The target, a helix-turn-helix transcriptional regulator from Megamonas, had the sequence: MNNMKKIRESLQLTQVKVANDLKLSRQVYNFYENGKRNPDMQTLIKIADYYGVSIDYLLGRTNVIKPENIDEDDLLSKINTADSETKASVEQFLNYLLYEKERKNKEKNDNNAKKNTDNEIAI

The starting design, a minibinder of 68 residues, had the sequence: SPALEPAQGLARAIERTRRRIEAARGDARLMASLFSLLDLLEQLHPIAEQFVEREAEEEAEEEEEENQ

Here is the predicted structure of the unmutated complex.
């Protein structure tokens, strides 16, 4: 599954516009976007360069959907350019992830006998 | 659902960032920064949506157990 449709729609471009700019027929571009045909490497590079994205993003390889795959350094570098409302939205989601992690830990602690680690070190 | 508002907030942030990209056409440095931000948001939003779906499934299962 690729991100071609996603990035095209985020830029509010039509398939006709993109195909024309890339010197492709709209039908061929549509087949690439929908995964019915695989472009060769030269065409992938043209599409990635056109959208200004990496080939990995274009192919959906950077779009792995697991919470543990969030790259903190990448997050910090990208959020520095965000407006205040966008920063608040990301913070809200990060707060949800902390809440969910604590909820899961509480469920494990409730299901398992409480381990006796309370009297090892106090800080 | 505790995941719903964070997921909707990320969706709104994606739309705002897309509009900023369109307004920034012709400014390559600003566009590059905004595409990097959009990449981040579009990595986070599907994760948030998965939690929304998971919470809805859990709530439906709990309602069935309570009604039986």
């Amino acid at each position: 599954m690729n991100n071609m449709k996603k990035i095209r729609e985020s830029l509010q471009l039509t398939q006709v516009k993109v195909a024309n700019d890339l010197k492709l027929s709209r039908q061929v571009y549509n087949f690439y976007e929908n995964g019915k045909r695989n472009p060769d490497m030269q065409t992938l590079i043209k599409i990635a360069d056109y959208y200004g994205v990496s080939i990995d993003y274009l192919l959906g390889r950077t779009n792995v959907i697991k919470p543990e795959n969030i790259d903190e350094d990448d997050l910090l570098s990208k959020i520095n350019t965000a407006d205040s409302e966008t920063k608040a939205s990301v913070e809200q989601f990060l707060n949800y992830l902390l809440y969910e992690k604590e909820r899961k830990n509480k469920e494990k602690n409730d299901n398992n006998a409480k381990k006796n680690t309370d009297n090892e070190i106090a800080i | 659902s505790p995941a719903l508002e964070p997921a909707q907030g990320l969706a709104r942030a994606i739309e705002r960032t897309r509009r900023r990209i369109e307004a920034a056409r012709g400014d390559a440095r600003l566009m590059a920064s905004l595409f990097s931000l959009l990449d981040l948001l579009e990595q986070l939003h599907p994760i948030a949506e998965q939690f929304v779906e998971r919470e809805a499934e859990e709530e439906a299962e709990e309602e069935e157990e309570e009604n039986q």

The site was largely helical. It offered a hydrophobic surface formed by target Leu75, Val90, Phe93, Tyr96 and Leu97, along with a polar stretch from Thr81 to Thr86. The binder met the first with Leu10 from its first helix and Leu40, Leu44, Ile47, Ala48 and Phe51 from its second. At the polar stretch, binder Arg16 formed salt bridges with target Asp83 and Glu85, and binder Arg20 with Asp83. All structures and effects on binding described here were computed, and none was measured. Each candidate was built from the best design so far and compared with it.

The first candidate, Phe51Trp, was predicted to impair binding. The phenylalanine had rested against target Tyr96, Leu97 and Glu100, whereas the variant could not be placed reliably on the target. The larger indole may have fitted this space poorly, and the change was dropped.

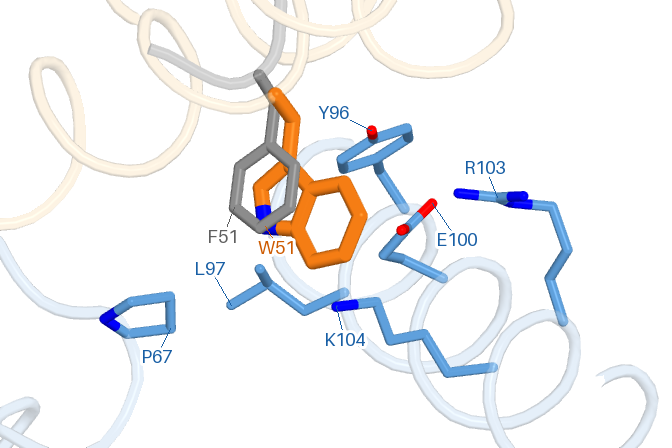
Phe51Trp laid onto the earlier pose near target Tyr96, Leu97 and Glu100, with the old side chain gray, the new one orange and target residues blue. Only one of the repeated predictions is pictured each time, with dashes for its possible hydrogen bonds; the text goes by what most predictions agree on, which may be fewer bonds.

Arg18Tyr, Arg20Lys and Glu55Phe together gave a predicted loss. Binder Arg18 had made no lasting contact, but Arg20 had paired with target Asp83, and Glu55 had hydrogen-bonded to target Tyr96. No dependable model of the complex emerged, and the loss could not be assigned to any one change.

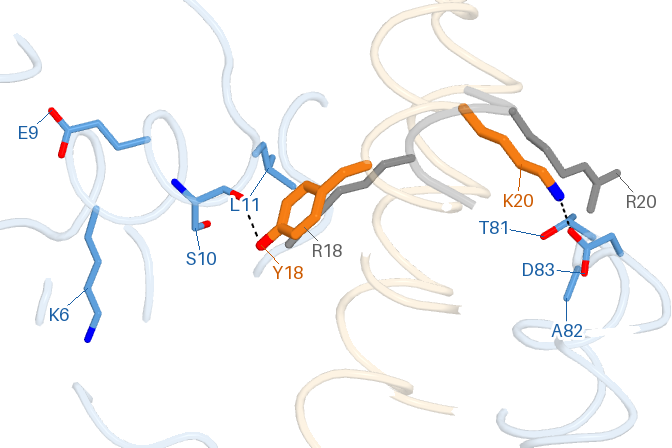
Arg18Tyr and Arg20Lys, with target residues including Ser10, Leu11, Thr81 and Asp83.

Ala48Pro was strongly disfavored by the calculation. The alanine had sat within the second helix against target Phe93, and with proline the binding mode became uncertain. Proline lacks the amide hydrogen needed for helical hydrogen bonding, so it probably distorted the helix that supplied most of the interface.

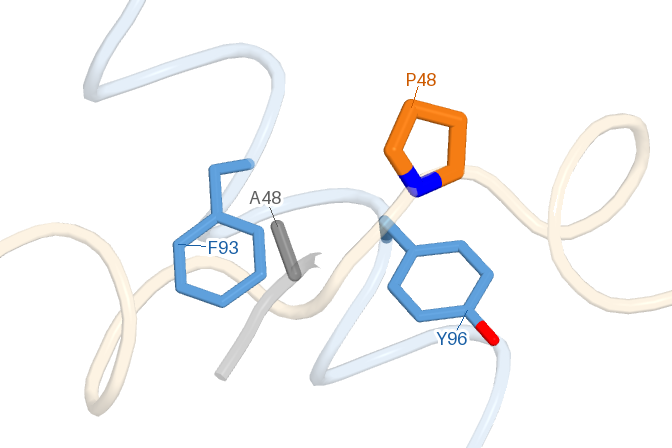
Ala48Pro laid onto the earlier pose, beside target Phe93 and Tyr96.

For Glu5Pro, the calculation predicted a large loss. The glutamate, early in the first helix, had only grazed target Gln92, yet the variant had no reliable placement. So slight a contact did not explain the result, although a second proline next to binder Pro6 may have strained the backbone.

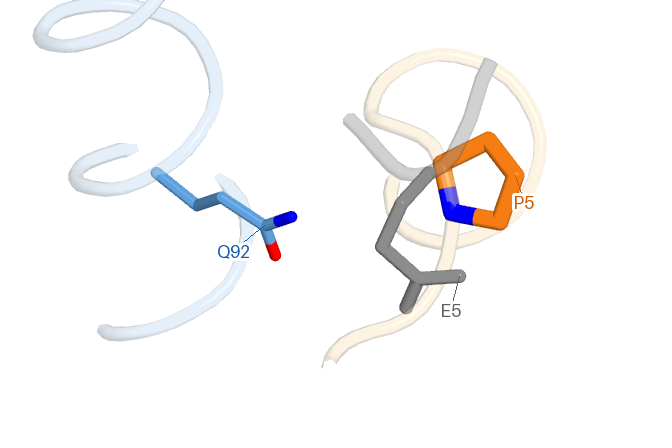
Glu5Pro beside target Gln92.

The pair Arg18Lys and Leu44Gln was predicted to destabilize the complex greatly, and left the binder's position unresolved. Binder Arg18 had lacked a steady partner, while Leu44 had packed against target Val90 and Phe93. A polar amide on that hydrophobic surface was the likelier cause, though it was not tested alone.

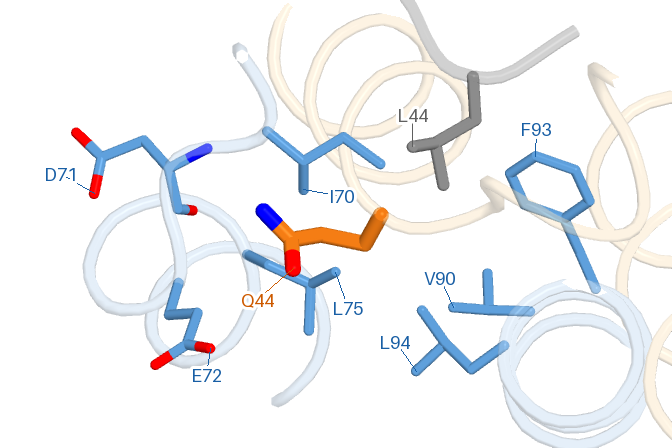
Leu44Gln laid onto the earlier pose, among target residues including Leu75, Val90 and Phe93.

Glu22Arg with Ala28Arg was predicted to improve binding. Neither position, one in each helix, held a steady target contact before or after. Elsewhere, binder Phe35 gained packing on target Ser10, and binder Gln43 and Leu44 engaged target Ile65, while binder Asp39 and Leu40 lost contact with target Lys78. The added positive charge may have shifted how the binder settled, but the contacts gave no clear explanation. Both changes were carried forward in the new best design so far.

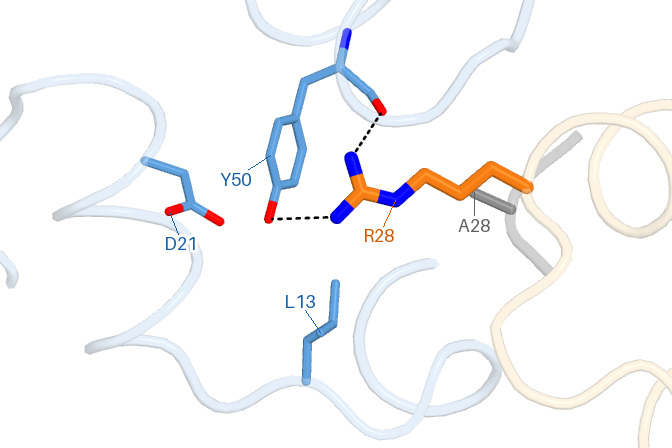
Ala28Arg, with the old binder laid onto the new pose, near target Leu13, Asp21 and Tyr50.

Ala13Gly left predicted binding about the same. Removing the methyl group from this first-helix position reduced its packing on target Thr86 to a marginal contact. Binder Arg20 also exchanged its salt bridge to target Asp83 for a hydrogen bond to the backbone of target Thr81. Gains and losses appeared to balance, and the candidate was not retained.

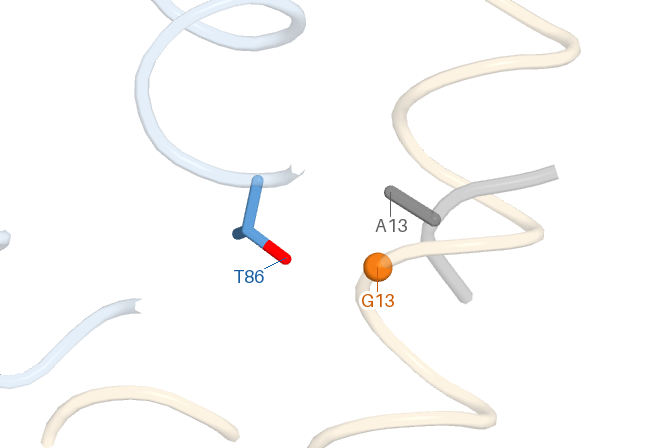
Ala13Gly beside target Thr86.

Arg28Pro was neither favored nor disfavored, so arginine stayed. It had made no steady contact, and proline only brushed target Gly52. The position lay near the start of the second helix, where the backbone could perhaps accommodate the ring.

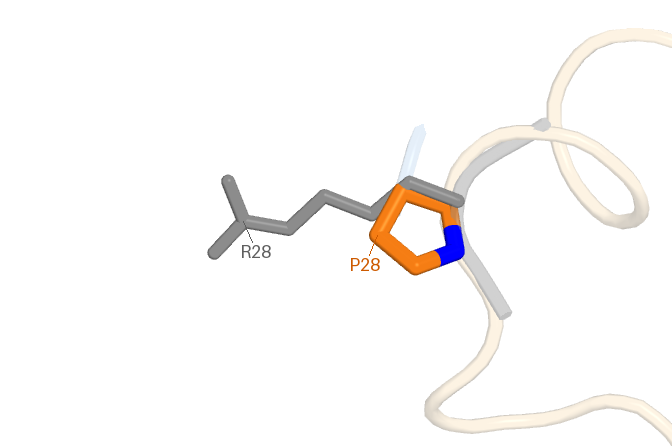
Arg28Pro, with the old binder laid onto the new pose and no target residue close enough to draw.

Leu10Lys combined with Leu40Met was expected to hurt severely. Binder Leu10 had covered target Val90 and Phe93, and Leu40 had contacted target Leu75, but the variant yielded no trustworthy complex. Burying a lysine charge seemed more damaging than the conservative move to methionine, although the two were not separated.

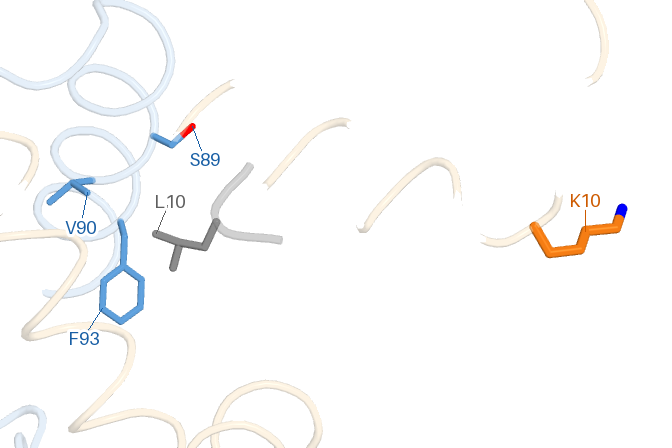
Leu10Lys laid onto the earlier pose, near target Ser89, Val90 and Phe93.

Phe51Glu produced a predicted loss. The glutamate still lay against target Tyr96 and added a hydrogen bond to it, but gave up the ring's packing on target Leu97 and Glu100. The new bond apparently did not repay the lost hydrophobic contact, and a negative charge near Glu100 may have added to the cost.

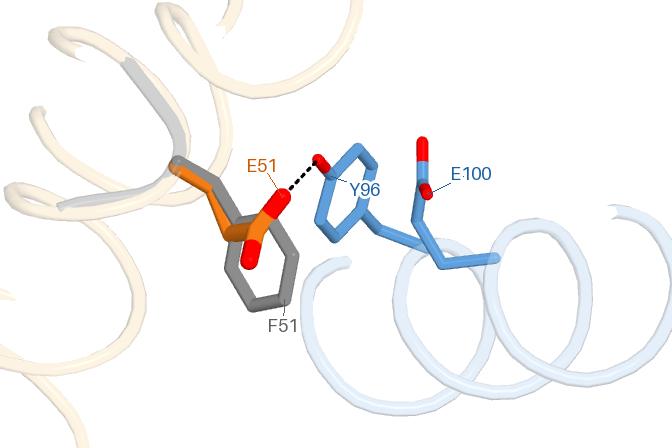
Phe51Glu, with the old binder laid onto the new pose, near target Tyr96 and Glu100.

Arg25Tyr, in the loop between the binder's helices, made no appreciable difference to predicted binding and was not kept. The arginine had no regular partner, and tyrosine made only glancing contact with target Lys17 and Tyr50, presumably too little to matter.

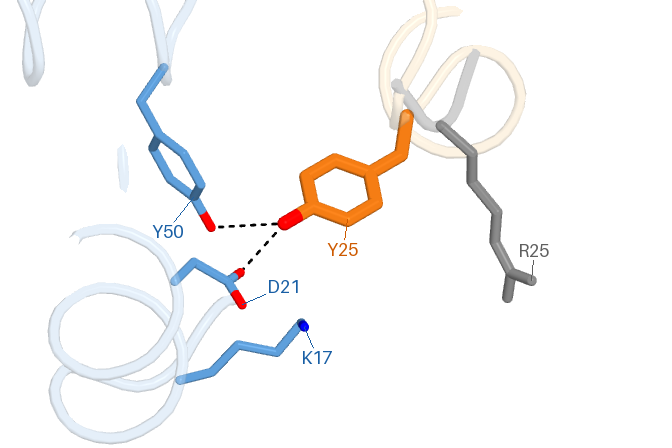
Arg25Tyr, with the old binder laid onto the new pose, near target Lys17, Asp21 and Tyr50.

The calculation found Ala48Met essentially neutral, and alanine was retained. Methionine kept the contact with target Phe93 and reached Tyr96, but binder Pro6 and Leu10 lost packing on target Phe93 and Val90, respectively. Tolerance of a larger, helix-compatible residue suggested that proline had been disfavored here for its effect on the backbone.

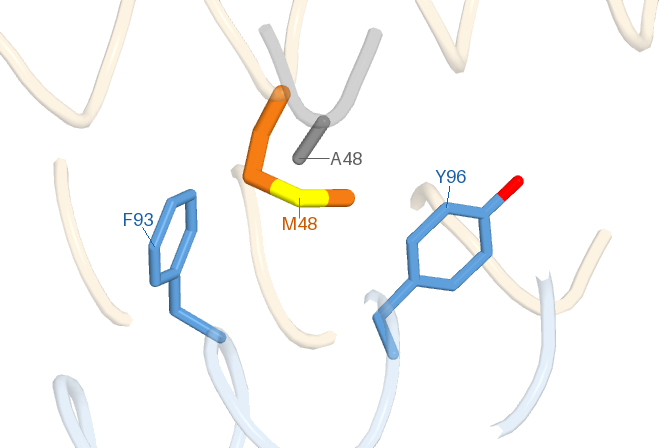
Ala48Met beside target Phe93 and Tyr96.

Ala13Gly, Gln43Phe and Phe51Tyr together gave a predicted gain. In the second helix, Phe43 gave up glutamine's hydrogen bond to the backbone of target Ile65 but packed on both Ile65 and Pro67, nonpolar loop residues well suited to a ring. Binder Tyr51 preserved the contacts of phenylalanine, and Gly13 scarcely reached target Thr86. Binder Arg20 moved from target Asp83 to the Thr81 backbone, while binder Arg25 bonded to the backbone of target Tyr50. Ala13Gly alone had been neutral, which pointed toward the aromatic changes without isolating either. All three were carried forward.

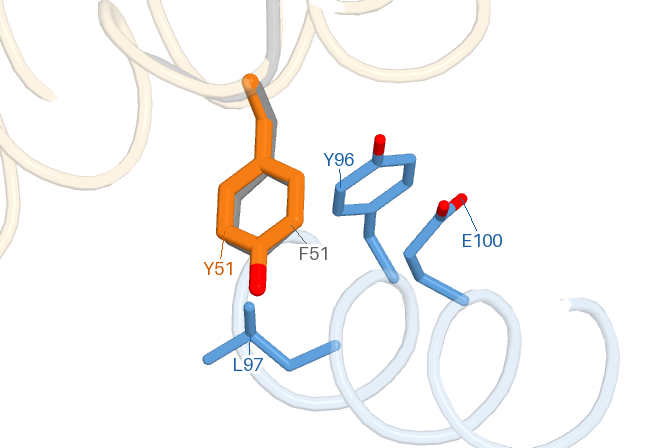
Phe51Tyr, with the old binder laid onto the new pose, near target Tyr96, Leu97 and Glu100.

Arg25Leu with Glu55Leu was predicted to impair binding greatly. Binder Arg25 had by now been contacting target Leu11 and the Tyr50 backbone, and Glu55 had bonded to target Tyr96. Leucine side chains could supply neither hydrogen bond, and the variant had no well-defined binding mode. Position 25 had accepted tyrosine before its contacts formed, so either change or both could have been responsible.

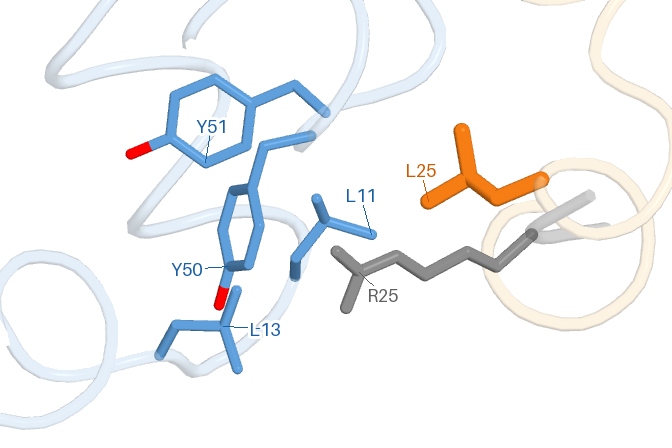
Arg25Leu laid onto the earlier pose, near target Leu11, Leu13, Tyr50 and Tyr51.

Ser33Glu was predicted to stabilize the complex. Serine, in the second helix, had simply rested on target Thr81, whereas glutamate kept that packing and added a hydrogen bond. Its greater reach probably brought an acceptor within range of the threonine. This candidate became the best design so far.

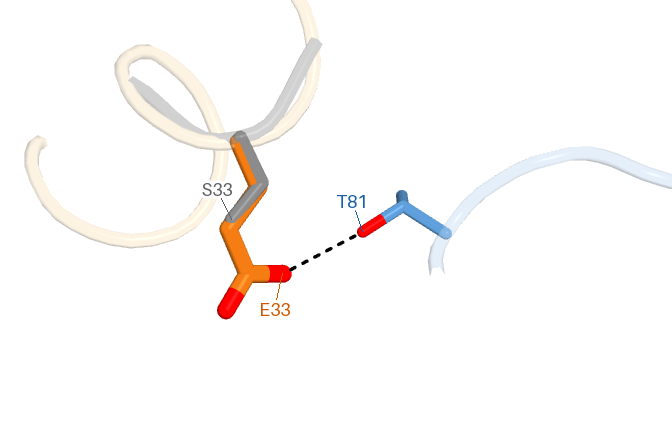
Ser33Glu beside target Thr81.

With Arg20Tyr came a large predicted loss. Tyrosine formed a hydrogen bond to target Asp83 in place of arginine's bond to the backbone of target Thr81. Binder Glu33 also lost its bond to Thr81, Leu34 its packing there, and Arg16 its packing on Asp83. The arginine thus seemed to support a network of contacts around this target loop.

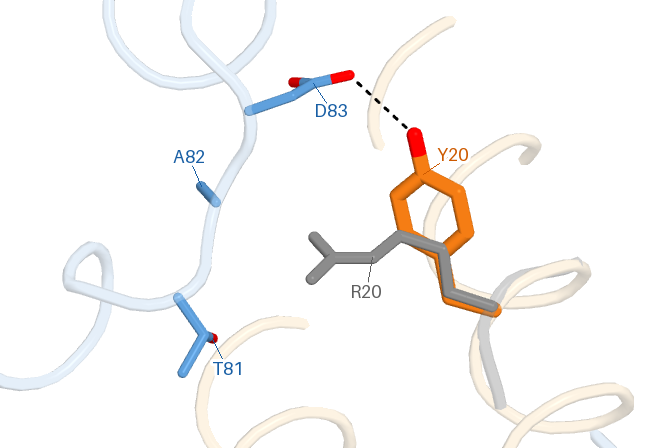
Arg20Tyr near target Thr81, Ala82 and Asp83.

The combination of Phe35Lys, Phe43Gln and Tyr51Glu was heavily disfavored. Binder Phe35 had lain against target Ile7, Ser10, Val53 and Tyr57, Phe43 against target Ile65 and Pro67, and Tyr51 against target Phe93, Tyr96 and Leu97. With all three rings replaced by polar groups, no convincing complex was obtained, plausibly because hydrophobic packing was lost along much of the second helix.

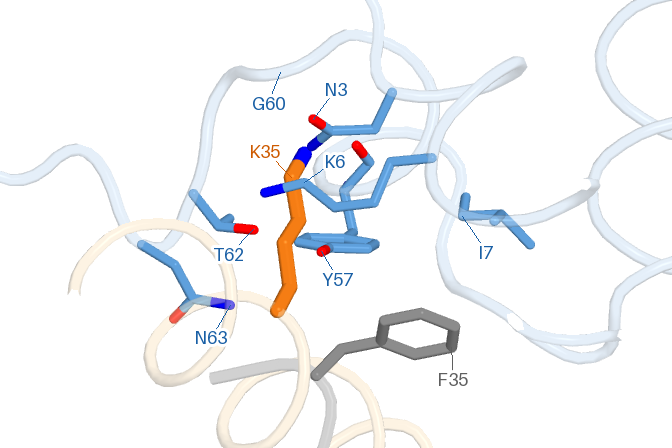
Phe35Lys laid onto the earlier pose, among target residues including Lys6, Ile7 and Tyr57.

Ala32Leu, Leu37Ile and Tyr51Arg were jointly expected to hurt. Binder Leu32 found new packing on target Val53 and Ser54, and Ile37 added target Ile79 to its contact with Ala82. Binder Arg51 formed a salt bridge with target Glu100 but left Phe93 and Leu97, and binder Glu33 and Leu34 parted from target Thr81. The losses apparently outweighed the additions, though no single change could be blamed.

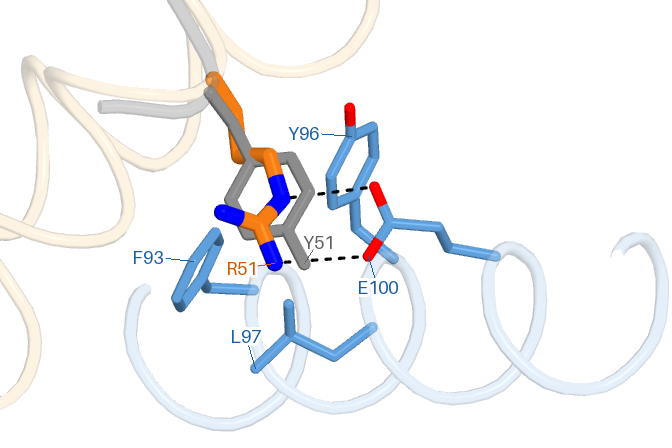
Tyr51Arg near target Phe93, Tyr96, Leu97 and Glu100.

Arg16Thr with Arg28Trp was predicted to destabilize the complex. The short threonine barely reached target Asp83 and Thr86, forfeiting arginine's salt bridges to Asp83 and Glu85 and its hydrogen bond to Thr86. Binder Arg28 had by this stage paired with target Asp49 and bonded to the Val53 backbone, whereas tryptophan merely skimmed target Gly52. Each change removed a charge pairing, and either could have contributed.

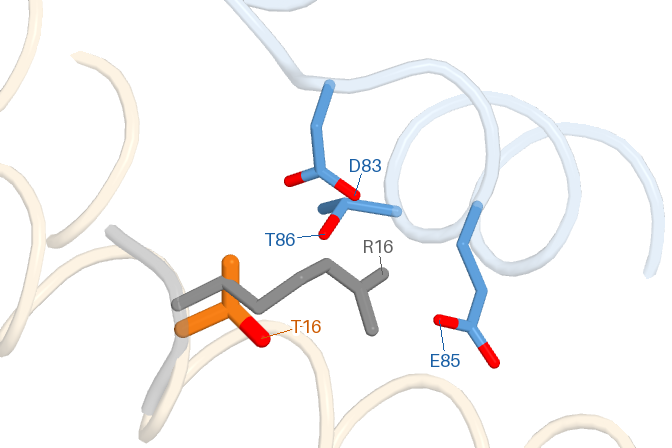
Arg16Thr near target Asp83, Glu85 and Thr86.

The best design overall was the one completed by Ser33Glu, which also carried Ala13Gly, Glu22Arg, Ala28Arg, Gln43Phe and Phe51Tyr. It showed a large predicted gain over the start, with a confidently modelled interface.

Its sequence was: SPALEPAQGLARGIERTRRRIRAARGDRRLMAELFSLLDLLEFLHPIAEQYVEREAEEEAEEEEEENQ

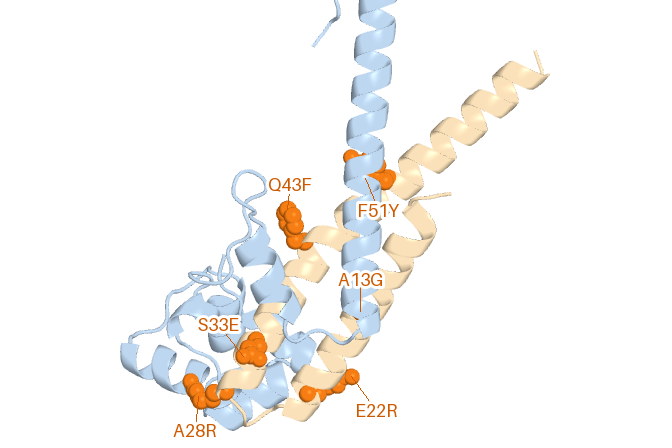
The whole final complex, with the target pale blue, the binder pale orange and side chains that differ from the start as orange spheres.

Taken together, the predictions favored a helical binder with a hydrophobic center and polar anchors around it. At the center, binder Leu10 and Leu44 covered target Val90 and Phe93. Aromatic rings extended that surface, with binder Phe35 on target Ile7 and Tyr57, and binder Phe43 on target Ile65 and Pro67, although the evidence for these four positions came from combined changes. Against target Tyr96 and Leu97, binder position 51 was best served by phenylalanine or tyrosine.

Among the polar contacts, the calculation favored arginine at binder position 20 and glutamate at 33, both directed at target Thr81. Less directly, it supported keeping binder Arg16 by target Asp83 and Glu85, binder Arg25 and Arg28 by target Tyr50 and Asp49, and binder Glu55 on target Tyr96. It disfavored proline at binder positions 5 and 48, tyrosine at 20, tryptophan or glutamate at 51, and candidates that traded hydrophobic packing for polar or charged side chains, even where a new hydrogen bond or salt bridge resulted.